# Editing a nanobody against ribosomal protein uS8

The target was small ribosomal subunit protein uS8 from the Parcubacteria group.

Target sequence: MFSLRSQTWLYARLQSLSNLFPRISQRWQNPGYPKIIMVTDPISNMLIAIKNGAKAGKETVIIPHSNLKYAIASLLEREGYIKNVNKRGKKVKKFIACDIVYGTDKKTAKLTDLKRISKPSCRVYCPVGEIRNVRNGFGLAVFSTPKGLLTDREARAQKVGGELMFKIW

Starting nanobody, numbered sequentially rather than by an antibody scheme: QVQLVESGGGLVQAGGSLRLSCAASGSISSIYIYGWYRQAPGKQRDFLAVIFSDGSTDYADSVKGRFTISRDNAKNTAYLQMNSLKVEDTAVYYCAAADDKDFLYYYWGQGTQVTVSS

Folding the sequences together gives this model.
């Protein structure tokens, strides 16, 4: 009979078993999220969860918290793609909850698609003079700049370039 | 797939107490999070409380000290003990849960009405 009361104890036990059952250890490398494999691009995982939730008609997405993820969620709320962004829990169990915005038919999300651009394995930077509209202005791009997270329109208006994080439309 | 059914709502006088229950059923392996939320007419759904599988909790400031979330893992049930109820607590109360299998999304119950009269 196994208990999930102590994640430190569980990780120690799984490490002992991983020499015999290597596939088991891959599922327990992130102590705050059972069944999560080691995450190499947490922003991509956040964006994929929102995209897949929108396609599946999910109401509320739960995302492990980080300051950058919360800034992204706040930007997406400001731009109307999600709503009711909040953070709950404490320390390693802290999470962001947000609701997906659907149109009047309550089936079709405002979010049509998104594309991760700059990744930890391959960063993409864009000077202000090369910032272009997304979908002829129907979408937006999100930049990480010295002035914070900005949309393509805001980055052009504030005359700053930065890391092109993702596009959403 | 997980189904959530709230119960225990009703009419209560201000200063009174109610205990809500949320029974989870269906293809349940383990519930990682239960949460309680409420929605008054014309307002957004408000967070009240969350409880994790290890028993740790978090509460909205507006209900801290008056509401207590708990869970019984053997029964796959969460509870919300509501004390010192006020007229402004009148709302539909919703249970939410995320299981280990699909922890990225909440399952939502249908809601139970709580009405606090003066």
């Amino acid at each position: 009979m196994f208990s999930l009361r102590s994640q430190t104890w569980l990780y120690a036990r799984l490490q002992s078993l991983s020499n015999l059952f290597p596939r088991i250890s891959q599922r327990w490398q992130n102590p705050g999220y059972p069944k999560i494999i080691m995450v190499t691009d947490p922003i991509s995982n956040m964006l994929i969860a929102i995209k897949n939730g929108a396609k599946a008609g999910k109401e509320t997405v739960i995302i492990p918290h980080s300051n950058l993820k919360y800034a992204i969620a706040s930007l997406l709320e400001r731009e109307g793609y999600i709503k009711n962004v909040n953070k709950r829990g404490k320390k390693v169990k802290k999470f962001i909850a947000c609701d997906i915005v659907y149109g009047t038919d309550k089936k079709t999300a405002k979010l049509t698609d998104l594309k991760r651009i700059s990744k930890p394995s391959c960063r993409v930077y864009c000077p202000v003079g090369e910032i272009r509209n997304v979908r002829n202005g129907f979408g937006l791009a999100v930049f990480s700049t010295p002035k914070g997270l900005l949309t393509d329109r805001e980055a052009r208006a504030q005359k700053v370039g930065g890391e092109l994080m993702f596009k959403i439309w | 797939q997980v189904q959530l059914v709230e119960s225990g709502g009703g009419l209560v006088q201000a200063g009174g107490s109610l205990r809500l229950s949320c029974a989870a059923s269906g293809s349940i392996s383990s519930i990682y999070i239960y949460g309680w939320y409420r929605q008054a007419p014309g307002k957004q759904r408000d967070f009240l409380a969350v409880i994790f599988s290890d028993g740790s909790t978090d509460y909205a400031d507006s209900v801290k000290g008056r509401f207590t979330i708990s869970r019984d893992n053997a029964k796959n049930t969460a509870y919300l003990q509501m004390n010192s109820l006020k007229v402004e607590d009148t709302a539909v109360y919703y249970c939410a849960a995320a299981d280990d299998k699909d922890f990225l999304y909440y399952y939502w119950g249908q809601g139970t009405q709580v009405t606090v009269s003066s």

All structures and binding effects described here were computed, and none was measured.

## 1. F52→Q and Y105→S

With F52→Q and Y105→S, the modelled complex seemed far more loosely bound. In the parent sequence, CDR2 residue F52 had rested against target G89, K93 and F95. CDR3 residue Y105 had hydrogen-bonded to the target backbone at A49 and G53 and lain against G53, K58 and V61. The variant could not be placed reliably, plausibly because smaller polar side chains could not replace two aromatic rings.

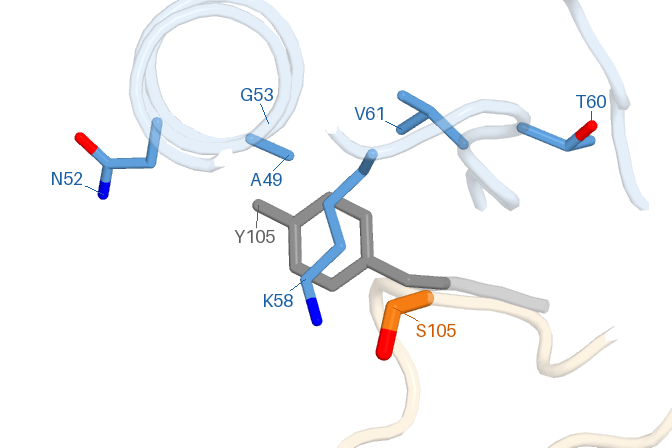
Y105→S overlaid on the parent pose near target A49, G53 and V61, with the old side chain gray, the new one orange and target residues blue. Each close-up shows one of several predicted models, with close polar atoms joined by dashes; some don't hold up in repeat predictions, and the text doesn't count them.

## 2. F103→E and L104→I

For predicted binding, F103→E with L104→I was detrimental. In CDR3, F103 had leaned on target Y33, whereas glutamate only grazed target I62 in a shifted pose. Isoleucine kept the backbone hydrogen bond from position 104 to target I62. Lost aromatic packing may have mattered, but the edits were not separated.

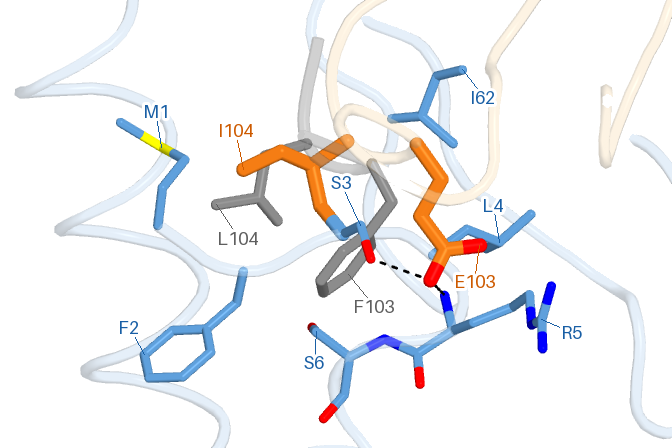
L104→I and F103→E with target I62 and M1 through S6.

## 3. F103→Y and Y105→S

Placed in the parent sequence, F103→Y and Y105→S appeared strongly unfavorable to predicted binding. No dependable pose emerged. Position 103 stayed aromatic, while serine again removed the long side chain that had reached target A49 and G53, casting suspicion on the edit shared with step 1.

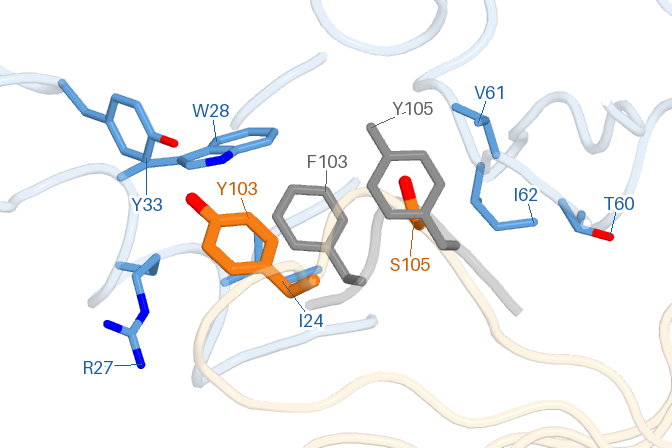
F103→Y and Y105→S with target W28, Y33, V61 and I62.

## 4. S30→R and D100→E

The edits were S30→R and D100→E, and the predicted hold on the target became tighter. CDR1 position 30 had no lasting target contact before or after, and CDR3 position 100 lost a faint one with target P34. The pose shifted, but these contacts did not explain the gain. This variant became the parent sequence.

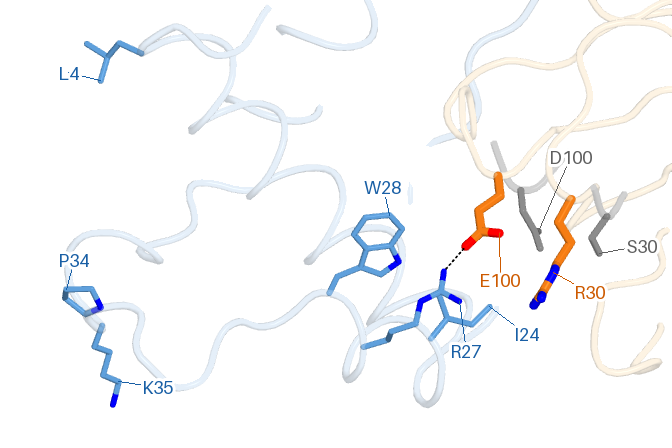
D100→E and S30→R with target R27, W28, P34 and K35.

## 5. F52→W

With F52→W, the modelled complex seemed about as tightly bound. Tryptophan kept the packing on target K93 and F95 and added G89, but the pose moved and binder D58 lost its contact with target K90. Gain and loss may have cancelled, and the edit was not kept.

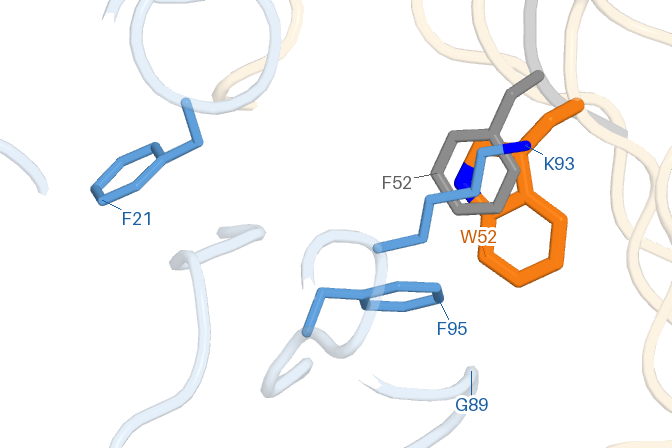
F52→W with target G89, K93 and F95.

## 6. Y32→N, S53→F and D58→E

As far as predicted binding went, Y32→N, S53→F and D58→E were highly detrimental. In CDR2, D58 had hydrogen-bonded to the backbone of target G89 and pressed against G89 and K90, while binder S53 had no regular partner. CDR1 residue Y32 had only brushed target I62. Without a trustworthy pose, the loss could not be traced to one edit.

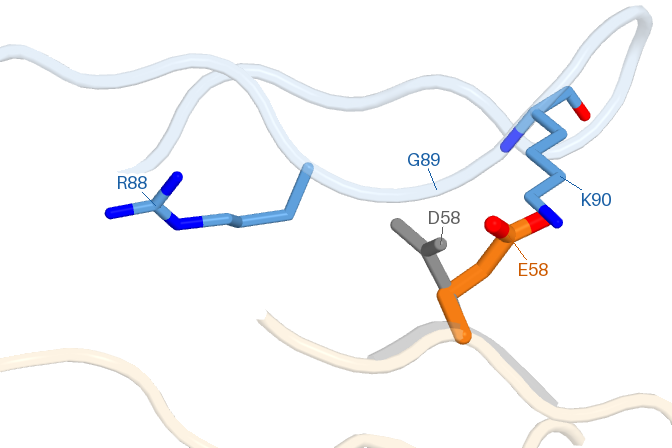
D58→E overlaid on the parent pose beside target R88, G89 and K90.

## 7. A98→V and K101→S

In the parent sequence, A98→V and K101→S seemed very unfavorable to computed binding. Neither CDR3 residue had done much at the interface: A98 had skimmed target I62, and K101 had made no consistent contact. The variant had no reliable pose, a result these sparse contacts did not explain.

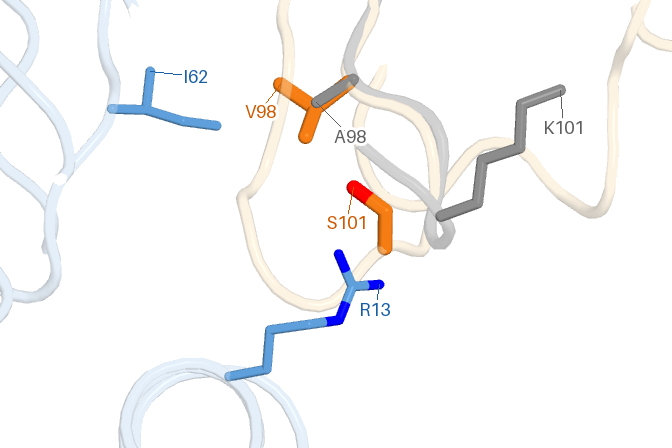
K101→S and A98→V overlaid on the parent pose with target R13 and I62.

## 8. Y32→N, F103→P and Y106→M

This step combined Y32→N, F103→P and Y106→M, and the predicted hold became far looser. Binder Y32 and F103 had lightly touched target I62, while Y106 had paired its backbone with target T60 and covered T60 and I62. No credible pose was found. Proline restricts the backbone and might have distorted CDR3, although it was not tested alone.

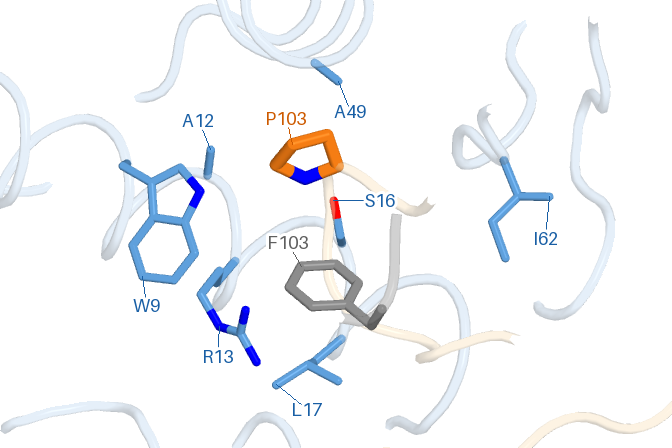
F103→P overlaid on the parent pose near target R13, A49 and I62.

## 9. D58→S, F103→L and Y107→R

With D58→S, F103→L and Y107→R, the modelled complex seemed much more loosely bound. Binder D58 had engaged target G89 and K90, while F103 and Y107 had just reached target I62 and K58, respectively. Serine may have been too short, or arginine unwelcome near a lysine, but the pose was too uncertain to tell.

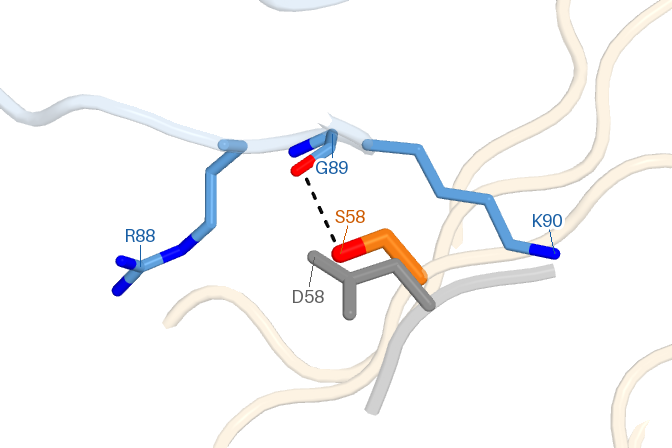
D58→S with target R88, G89 and K90.

## 10. F52→Y

For predicted binding, F52→Y was detrimental. Tyrosine gained a hydrogen bond to the backbone of target K93 and still lay against that residue, but lost the packing on target F95. The new polar contact apparently did not repay the lost aromatic one, which both phenylalanine and tryptophan had made.

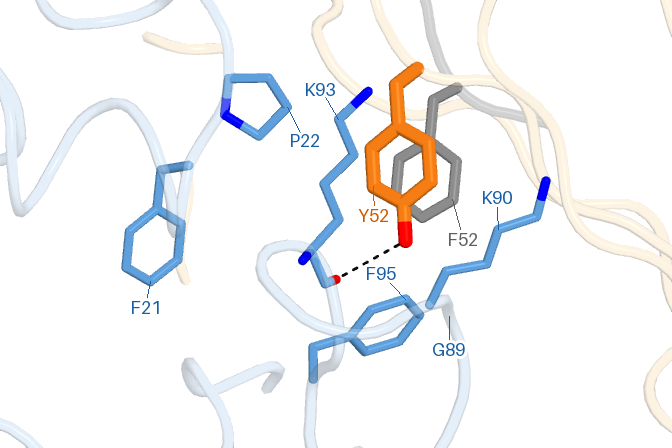
F52→Y with target G89, K93 and F95.

## 11. Y32→L and F103→P

Introduced into the parent sequence, Y32→L and F103→P appeared highly unfavorable to predicted binding. Both original residues had only glancing contact with target I62, yet the variant could not be positioned with confidence. As in step 8, altered loop shape was a possible cause, though both steps also removed the ring at binder position 32.

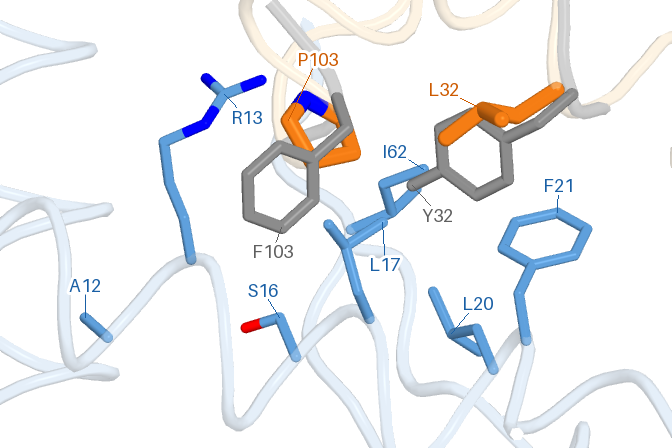
F103→P and Y32→L overlaid on the parent pose with target L17, L20, F21 and I62.

## 12. K101→Y and Y105→F

After K101→Y and Y105→F, the predicted hold was far looser. Binder K101 had lacked a steady partner, but Y105 had hydrogen-bonded to the backbone of target A49 and G53. No reliable pose remained. Phenylalanine keeps the ring without the hydroxyl, suggesting that those bonds mattered, although K101→Y could have contributed.

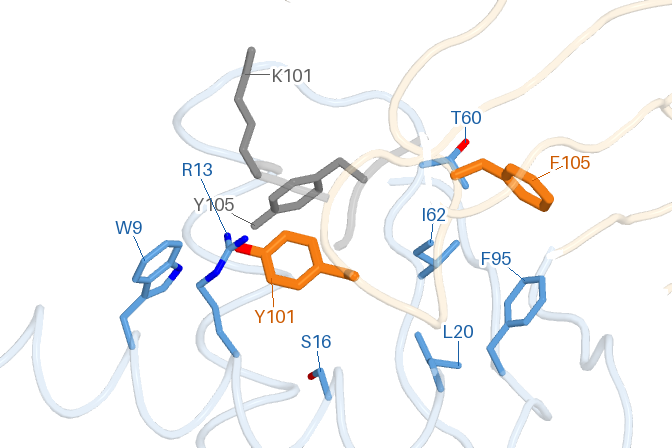
Y105→F and K101→Y overlaid on the parent pose with target R13, T60, I62 and F95.

## 13. D58→Q, F103→Y and Y106→M

With D58→Q, F103→Y and Y106→M, the modelled complex seemed more loosely bound. Glutamine kept the hydrogen bond to target G89 and traded packing on K90 for R88. Binder Y103 met target W28 and P34, and M106 preserved its predecessor's contacts while adding target F95. The pose shifted, and binder Y107 gained a hydrogen bond to target K58. These added contacts left the decline unexplained.

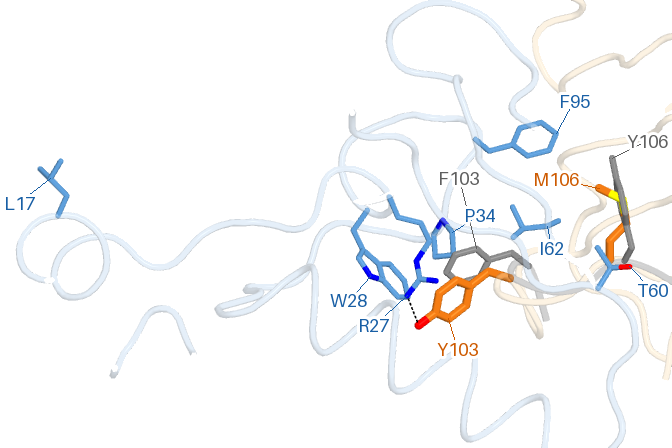
F103→Y and Y106→M with target W28, P34, T60, I62 and F95.

## 14. Y32→W and I33→L

As far as predicted binding went, Y32→W with I33→L was roughly neutral. Tryptophan spread over target Y33, P34 and I62, and leucine sat against target F95 as isoleucine had. Binder E100 gained packing on target P34, but binder D102 lost its salt bridge to target K58, perhaps offsetting the gains. The parent sequence stayed unchanged.

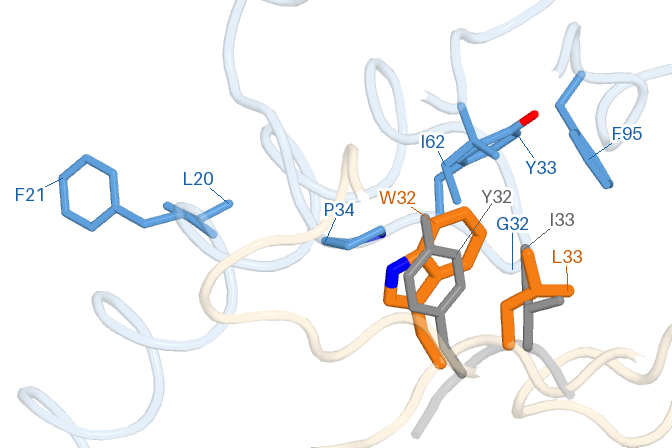
Y32→W and I33→L with target Y33, P34, I62 and F95.

## 15. S53→P and Y105→F

In the parent sequence, S53→P and Y105→F seemed strongly unfavorable to computed binding. Binder S53 had made no lasting contact, whereas position 105 again lost the hydroxyl suited to the backbone of target A49 and G53. The pose was unresolved, echoing step 12, though proline may also have disturbed CDR2.

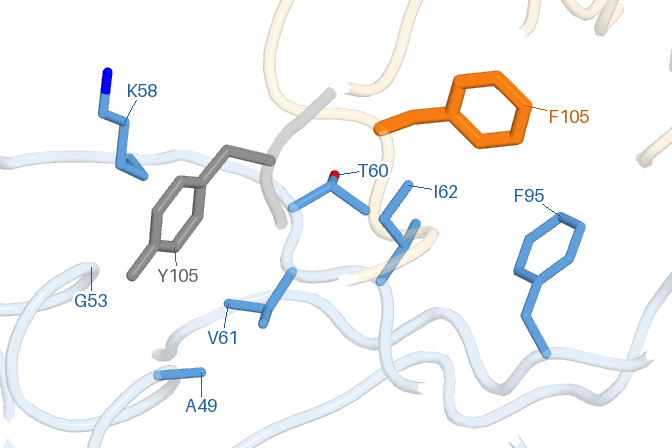
Y105→F overlaid on the parent pose beside target A49, G53, K58 and V61.

## 16. Y105→N

The sole edit was Y105→N, and the predicted hold became far looser. No convincing pose survived. Asparagine can form hydrogen bonds, but was probably too short to reach target A49 and G53 while also covering K58 and V61. This step isolated the importance of the tyrosine.

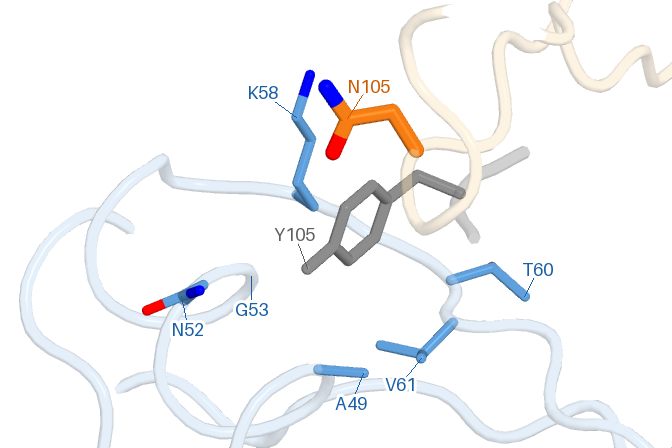
Y105→N overlaid on the parent pose beside target A49, G53, K58 and V61.

## 17. Y32→W, F52→W and S56→D

With Y32→W, F52→W and S56→D, the modelled complex seemed more tightly bound. Binder W32 settled against target I62, and W52 covered target G89 as well as K93 and F95. In CDR2, S56 had scarcely reached target K93, whereas aspartate packed against it and formed a salt bridge. Since each tryptophan had appeared in a neutral step, the charge pair was a plausible contributor, but it was never isolated. All three edits entered the parent sequence.

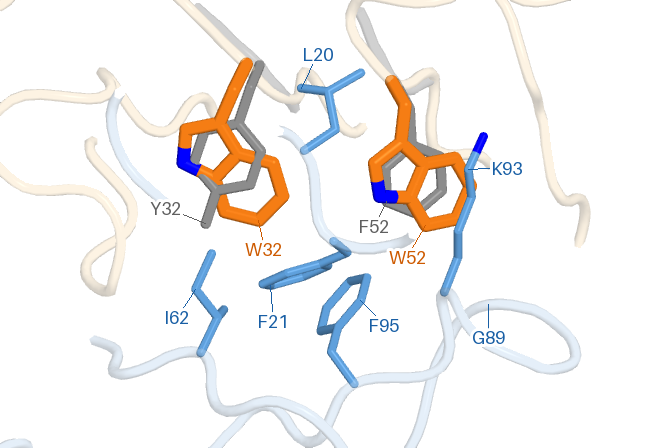
F52→W and Y32→W with target I62, G89, K93 and F95.

## 18. L104→Y

For predicted binding, L104→Y was beneficial. Tyrosine retained the backbone hydrogen bond to target I62 and added packing against target A49 in a helix and I63 in a strand. The pose shifted and binder D102 lost its salt bridge to target K58, but the broader side chain apparently more than compensated. The edit was kept.

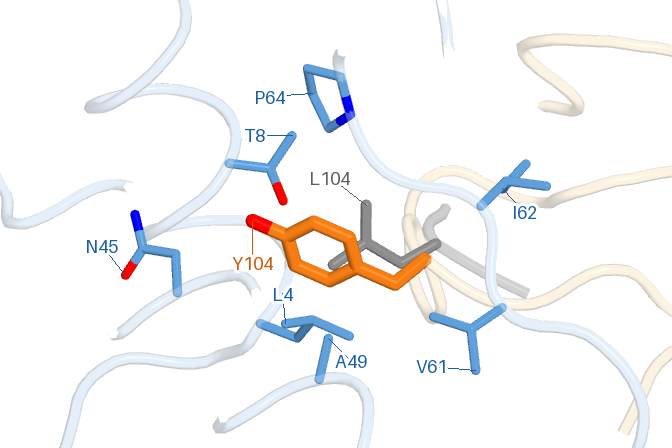
L104→Y with target N45, A49, I62 and P64.

## What the predictions favored

The best design carried S30→R, Y32→W, F52→W, S56→D, D100→E and L104→Y. It was predicted to bind far better than the starting nanobody, with a confidently modelled interface.

Final sequence: QVQLVESGGGLVQAGGSLRLSCAASGSISRIWIYGWYRQAPGKQRDFLAVIWSDGDTDYADSVKGRFTISRDNAKNTAYLQMNSLKVEDTAVYYCAAADEKDFYYYYWGQGTQVTVSS

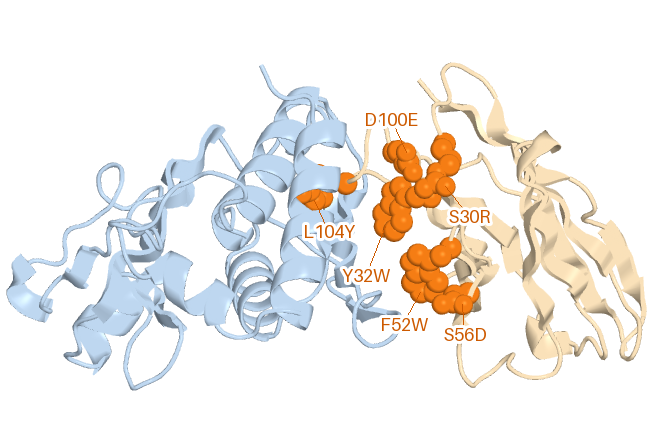
The whole final complex, with the target pale blue, the binder pale orange and the side chains that differ from the start as orange spheres.

The predictions favored an aromatic CDR3 running along the target strand from T60 to I62. Binder Y104 and Y106 supplied backbone pairing and packing. Between them, position 105 appeared to need tyrosine, with a ring for packing and a hydroxyl for the target backbone at A49 and G53. Framework R45 formed a salt bridge with target E59, and W108 hydrogen-bonded to target T60.

Around target F95, the favored binder offered hydrophobic side chains at 33 and 50 and phenylalanine or tryptophan at 52. Its aspartates at 54 and 56 paired with target K93, while D58 bonded to the backbone of target G89.

The predictions argued against replacing binder Y105 or putting tyrosine at 52. Less certainly, because those edits came in groups, they disfavored changing D58 or removing the rings at 32 and 103, which finally rested on target I62 and P64, respectively.